User: The target is the carboxypeptidase regulatory-like domain-containing protein from Blastopirellula.

Target sequence: MLLCAAVIVGLGAGCAGRNSNYPELAEVTGAVTVNGKPVENVSIMFDPESGGHASHGLTDAAGKFRLKYTGSTHGAELGPHKVTFIYGDADGPADVLPRKYADQTSSMNAEVTQEGPNEFTFDLKGK

Starting minibinder sequence: SSLMYKYDYEMVEDMVENASPRVRRRLAKRLAKSMGRPFPEEYTEEEIEKLLEELMEELLRQQ

Computed backbone of the complex, before any changes:
Amino acid sequence: MLLCAAVIVGLGAGCAGRNSNYPELAEVTGAVTVNGKPVENVSIMFDPESGGHASHGLTDAAGKFRLKYTGSTHGAELGPHKVTFIYGDADGPADVLPRKYADQTSSMNAEVTQEGPNEFTFDLKGK
Amino acid sequence: SSLMYKYDYEMVEDMVENASPRVRRRLAKRLAKSMGRPFPEEYTEEEIEKLLEELMEELLRQQ
């Protein structure tokens, strides 16, 4: 009678495993403030403590960022990361970041989990 | 994609696009270290720019 309801079942369900050379990634977002104020044009780098490939973000006008891993792929490797910051605006004011973060004698940490949410707020305090 | 190095070309390009000479020197030092390359502390700003270009070209070749 009716055989038009043939449903393509179950193929391509996440059982295919990894088809790329990337490890497991999770989305990462967040915000950067300096002494409580949002800052634009801050480059954020997540360096995995495992020694893997870093992820990078750039803060927008609201001080918010989303990490890229490589190319058009977003996210970061799972696990603990060392987090560092660079202010990159050649036309902007000097000394936007507190010195210890600007010279990278201090850093922050973040744990990226598969479950998430991986939303981090970094407040860079000091002069 | 190039996962041979800790950083890729696009990441470094995004960071240096508007960076001051001081920030560019700092990036060049980190990049050289991550790629197992020397970083002479006496380099002038002009030499840093040439080094940075060389390191970034190597990143691009690995993609």

All structures here, and all verdicts on whether a change helps binding, are computed rather than measured.

What does K6Q+D8A do to the binder?

Advisor: It is predicted to be very harmful. In the starting design, loop residue K6 lies against target D47 and hydrogen-bonds to the backbone of target G52 and A54, while D8 touches target H53 and hydrogen-bonds to target T70. The variant cannot be placed reliably. Both charges are gone, and alanine cannot reproduce the aspartate's hydrogen bond, but either replacement could be responsible.

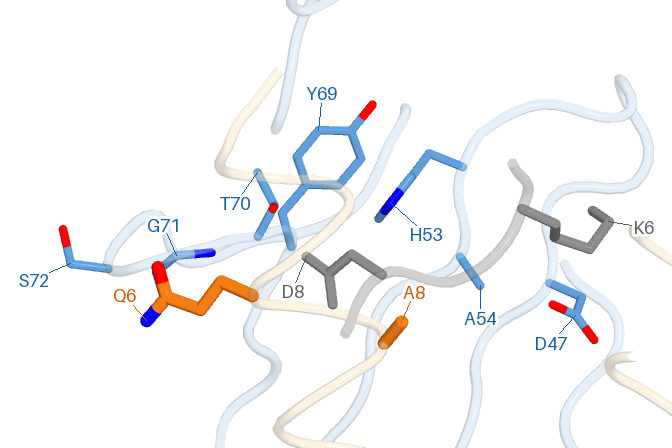
K6Q+D8A laid onto the earlier pose near target D47, H53, A54 and T70, with old side chains gray, new ones orange and target residues blue. Throughout, dashed lines are the polar contacts of just the one model drawn; the description keeps to bonds found in a majority of the models.

User: What about E10D, in the first helix?

Advisor: It is predicted to be harmless, with no clear gain. E10 rests against target G71 and hydrogen-bonds to its backbone. The shorter aspartate keeps the negative charge but only grazes G71, so that bond seems dispensable. The starting design remains the parent sequence.

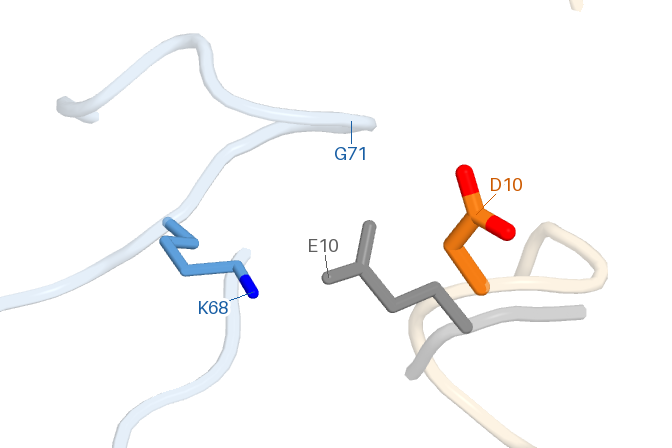
E10D beside target K68 and G71.

User: And D8Q+M11N?

Advisor: This variant scores far below the parent sequence and has no dependable placement. M11 normally lies across target A54, S55 and H56, a surface that a short, polar asparagine may cover poorly. Glutamine also changes the reach and charge of D8, the partner of target T70, so the two effects cannot be separated.

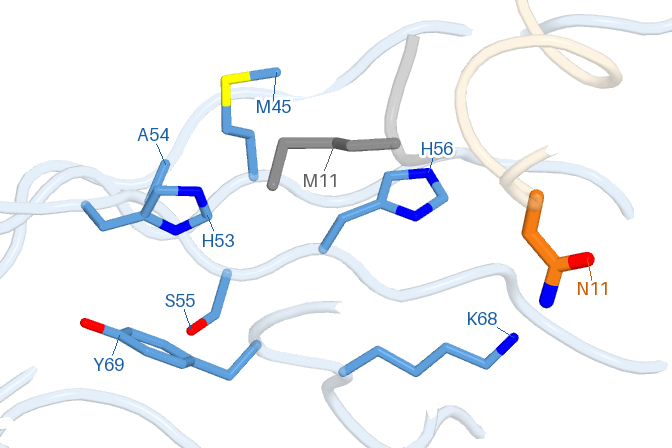
M11N laid onto the earlier pose near target A54, S55 and H56.

User: How does Y7L fare?

Advisor: It is predicted to weaken binding. Y7, in the binder's opening loop, sits against target M45 and A54, and with leucine the binding position becomes uncertain. Leucine is still hydrophobic, which suggests that the tyrosine's broad ring or its hydroxyl matters here.

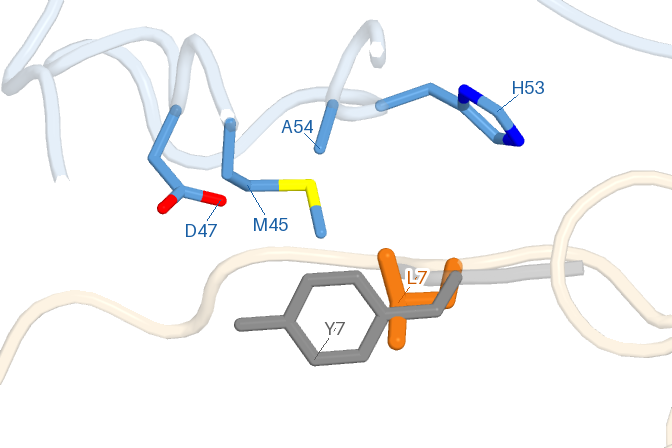
Y7L beside target M45, D47 and A54.

User: What happens with N18H, in the loop between the helices?

Advisor: The predicted effect is neutral. N18 makes a backbone-to-backbone hydrogen bond with target A90, whereas histidine leans against target G88, D89 and A90. Elsewhere, binder L3 gains contact with target T70 while binder D8 leaves target H53. The gains and losses may simply cancel, and the parent sequence stays.

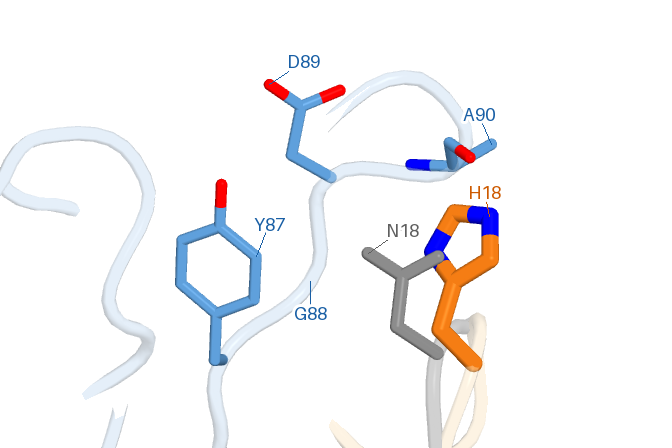
N18H beside target G88, D89 and A90, with the old binder laid onto the new pose.

User: And S1Y?

Advisor: It scores about level with the parent sequence and is not kept. The serine only brushes target Y22, and the tyrosine only brushes target N21. A few contacts shift elsewhere, but the tip of the chain seems too peripheral for a ring to add much.

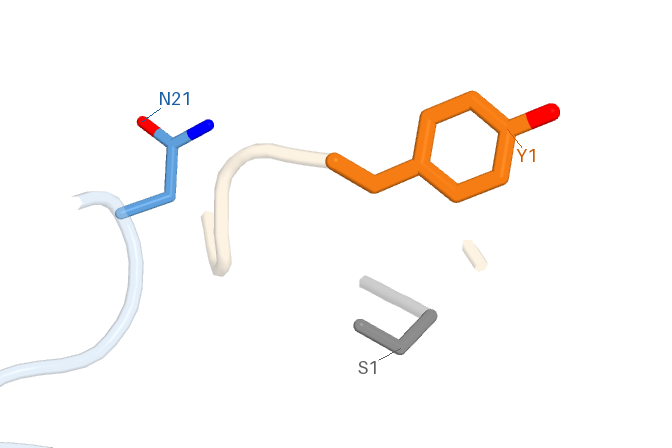
S1Y near target N21, with the old binder laid onto the new pose.

User: What does D8P do?

Advisor: It is predicted to diminish binding, and the complex is no longer modelled with confidence. Proline cannot supply the aspartate's hydrogen bond to target T70, and it constrains the backbone just before the first helix. Either could explain the loss, and this variant shows that changing D8 alone is enough to hurt.

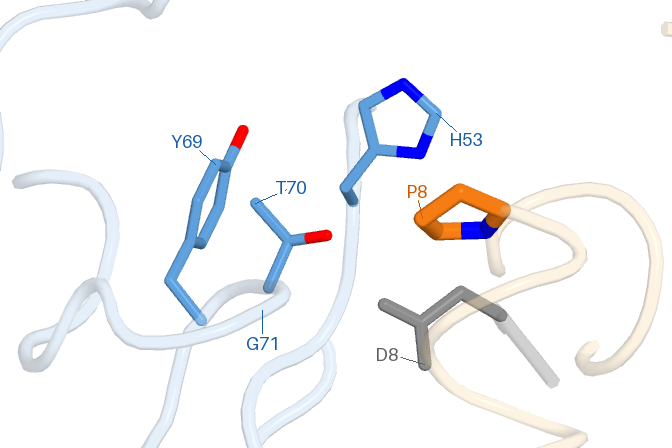
D8P beside target H53, T70 and G71.

User: What about R26W, in the second helix?

Advisor: It is predicted to strengthen binding. The arginine rests only against target Q104. Tryptophan hydrogen-bonds to Q104 and also spreads over target S43, M45 and I86, a largely nonpolar strand surface that plausibly suits a broad ring.

The binder shifts, bringing its R22 against target I86 and the backbone of target Y87. Hydrogen bonds from binder K6, D8 and E10 to target G52, T70 and G71, respectively, are lost. The R26W variant becomes the parent sequence.

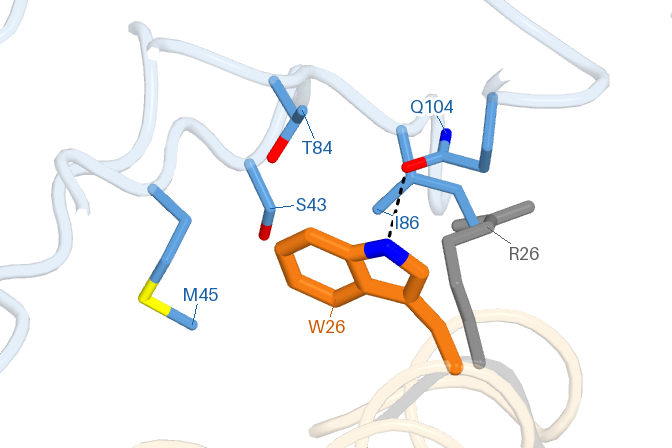
R26W beside target S43, M45, I86 and Q104, with the old binder laid onto the new pose.

User: How does Y7H+L27F compare with that?

Advisor: It scores far below, with no trustworthy binding position. Histidine offers target M45 and A54 a smaller, more polar ring than Y7 does. L27, in the second helix, hardly reaches target M45, and phenylalanine might crowd that spot. The result agrees with Y7L in pointing to tyrosine, but L27F may contribute.

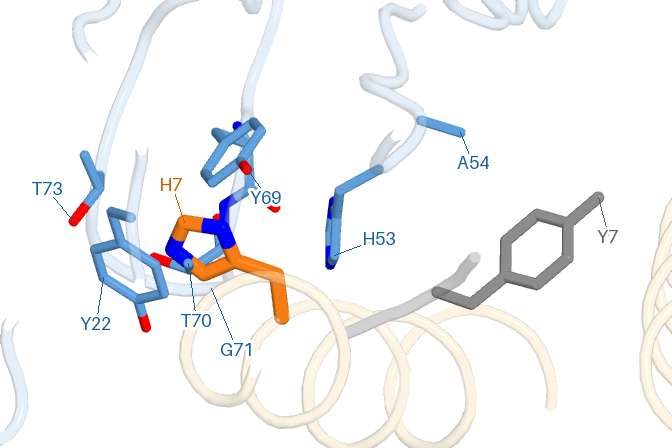
Y7H laid onto the earlier pose near target H53, A54 and T70.

User: And M11A+S20V?

Advisor: The predicted effect is negative. M11 touches target S55, H56 and T70, while alanine reaches only H56. S20, between the helices, hydrogen-bonds to the backbone of target G88 and touches target A90; valine keeps both partners, bonding through its own backbone. Binder W26 also loses target S43 and its bond to target Q104. The reduced coverage at position 11 is a plausible cause, though it is not isolated.

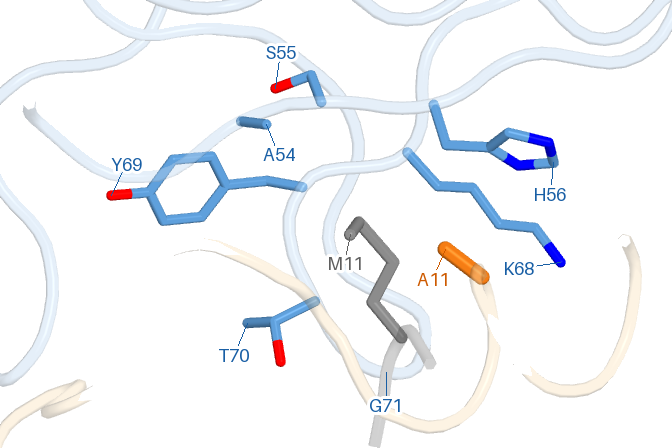
M11A beside target S55, H56 and T70.

User: What comes of D14N+R30W?

Advisor: It is predicted to weaken binding greatly. D14, in the first helix, forms a salt bridge with target K68, whereas asparagine merely skims target G71. R30, in the second, forms a salt bridge with target D47 and a hydrogen bond with target T84 while touching target M45. Tryptophan lies against target M45 and A54 but makes neither polar link.

Binder K6 picks up D47, apparently without compensating. Losing both original charge pairs probably matters, though their shares are unknown.

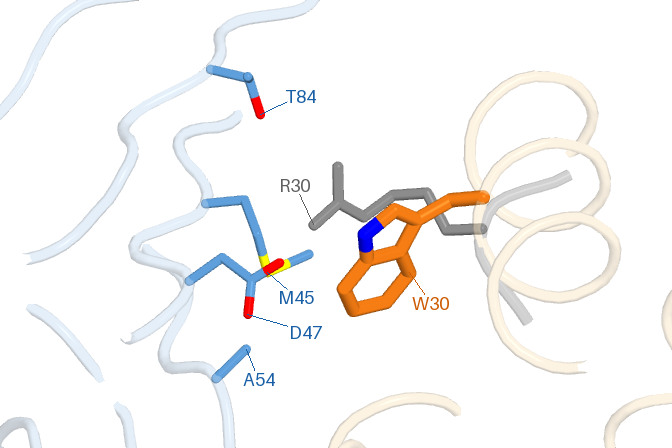
R30W beside target M45, D47, A54 and T84.

User: What about V23Y?

Advisor: It is predicted to be harmful. V23, in the second helix, touches target G88. Tyrosine keeps that contact, adds target I86 and hydrogen-bonds to target S43. However, binder R22 loses target I86 and Y87, and binder W26 loses S43. The large ring seems to take surface away from its own neighbors.

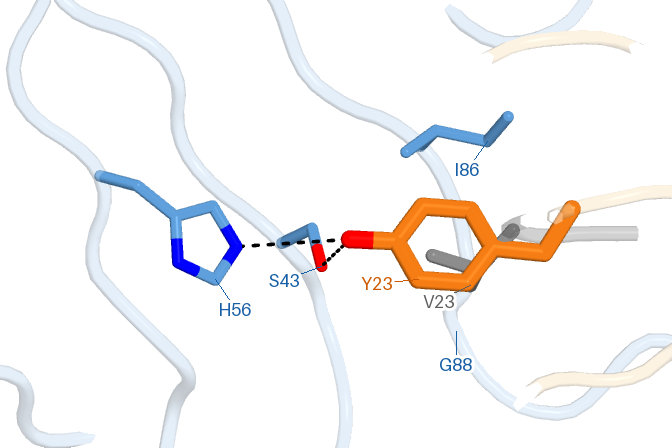
V23Y beside target S43, I86 and G88.

User: How does Y5P+M11W do?

Advisor: The pair is predicted to boost binding. Position 5, in the opening loop, scarcely meets target H53 as either tyrosine or proline. At position 11, tryptophan keeps methionine's contacts with target S55, H56 and T70, adds target M45, A54 and K68, and hydrogen-bonds to the backbone of target K68 and Y69. Binder W26 meanwhile loses target S43 and its bond to target Q104.

The gain could come from wider coverage or from a stiffer loop, and this variant cannot distinguish them. Both replacements join R26W in the parent sequence.

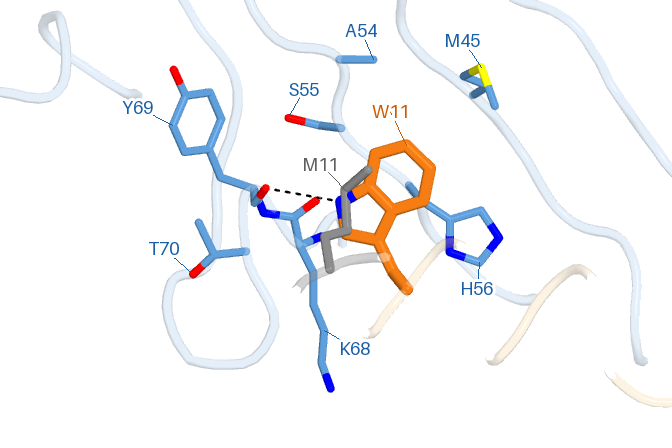
M11W beside target M45, H56, K68, Y69 and T70.

User: And K6W?

Advisor: It is predicted to be severely harmful, leaving the binder's position unresolved. In this parent sequence, K6 engages target A54 through a backbone hydrogen bond, which tryptophan could in principle keep, so the contacts alone do not explain the drop. The ring may fit the loop badly, or the positive charge near target D47 may matter.

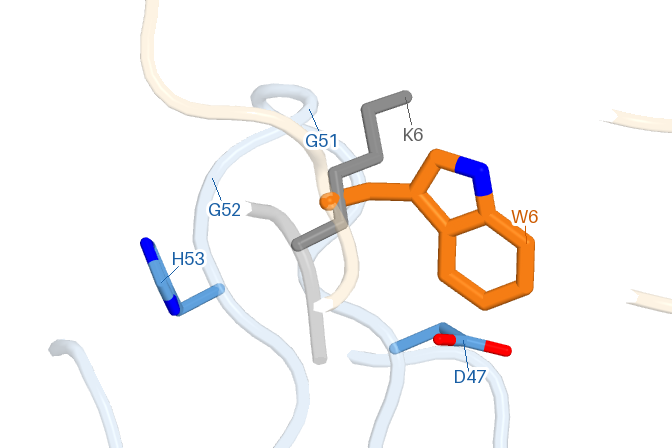
K6W beside target D47, G52 and H53.

User: What does E10N do?

Advisor: It scores far below the parent sequence. Both side chains touch target G71, so the local contact offers little explanation. Nearby, binder D8 rearranges its bonds, losing the one to G71, and binder W11 loses target K68. Since aspartate is tolerated here, the negative charge may be what counts, although E10D belongs to an earlier parent sequence.

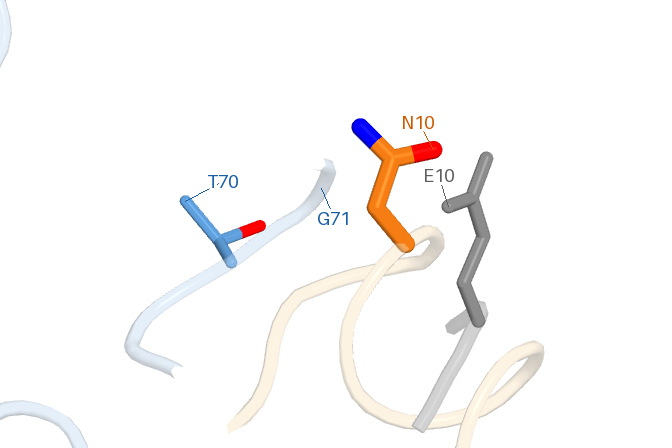
E10N beside target T70 and G71.

User: What about W11M?

Advisor: It is predicted to strengthen binding greatly. Methionine gives up the tryptophan's links to target K68, Y69 and T70, keeps target M45, A54, S55 and H56, and adds target H53. Binder Y7 now hydrogen-bonds to target D47, and binder D8 regains its contact with target H53 and its bond to target T70. The flexible side chain may let the opening loop settle better.

This variant becomes the parent sequence. It differs from the R26W variant only by Y5P, so the earlier pair's gain appears to come from proline, perhaps through loop shape, since it makes so little contact.

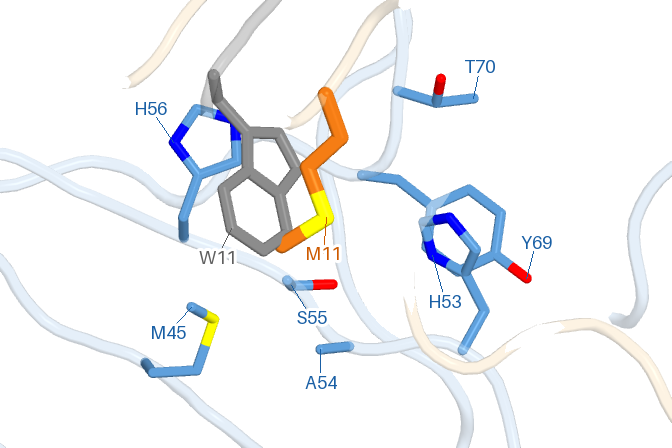
W11M beside target M45, H53, A54, S55 and H56.

User: Which design is best overall?

Advisor: The one carrying Y5P+R26W, which scores far above the starting design and has a confidently predicted interface.

Final sequence: SSLMPKYDYEMVEDMVENASPRVRRWLAKRLAKSMGRPFPEEYTEEEIEKLLEELMEELLRQQ

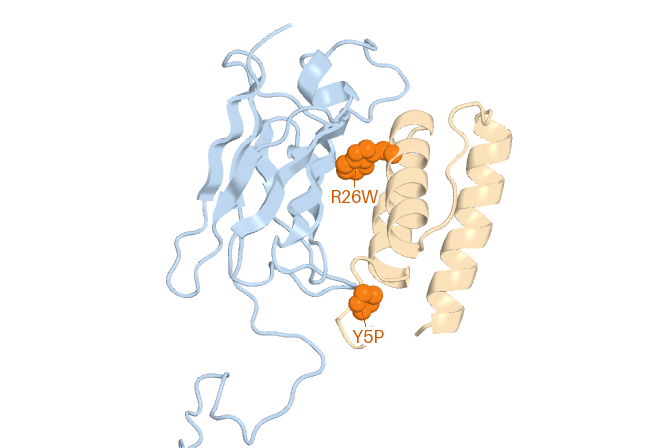
The whole final complex, with the target pale blue, the binder pale orange and the side chains changed by Y5P+R26W as orange spheres.

User: What does this target want from a binder?

Advisor: The predictions favor nonpolar coverage around target M45, bordered by matched polar groups. On the binder, that means a broad ring at 26 over target S43, M45 and I86, tyrosine at 7 against target M45 and A54, and flexible methionine at 11 along target H53 to H56. Binder M15 also covers target M45 and H56, though no variant tests it.

Around that patch, they favor binder D8 for target T70, an acidic side chain at 10, lysine at 6 and proline at 5. Binder D14 and R30 pair with target K68 and D47, although they are only replaced together. Binder positions 1 and 18 tolerate the replacements tried.

The predictions argue against bulky rings at 6, 11 and 23, leucine at 7, proline at 8 and asparagine at 10. Short side chains at 11 are also suspect, though seen only in paired replacements. A side chain that touches more of the target can still lower predicted binding when its neighbors lose their own contacts.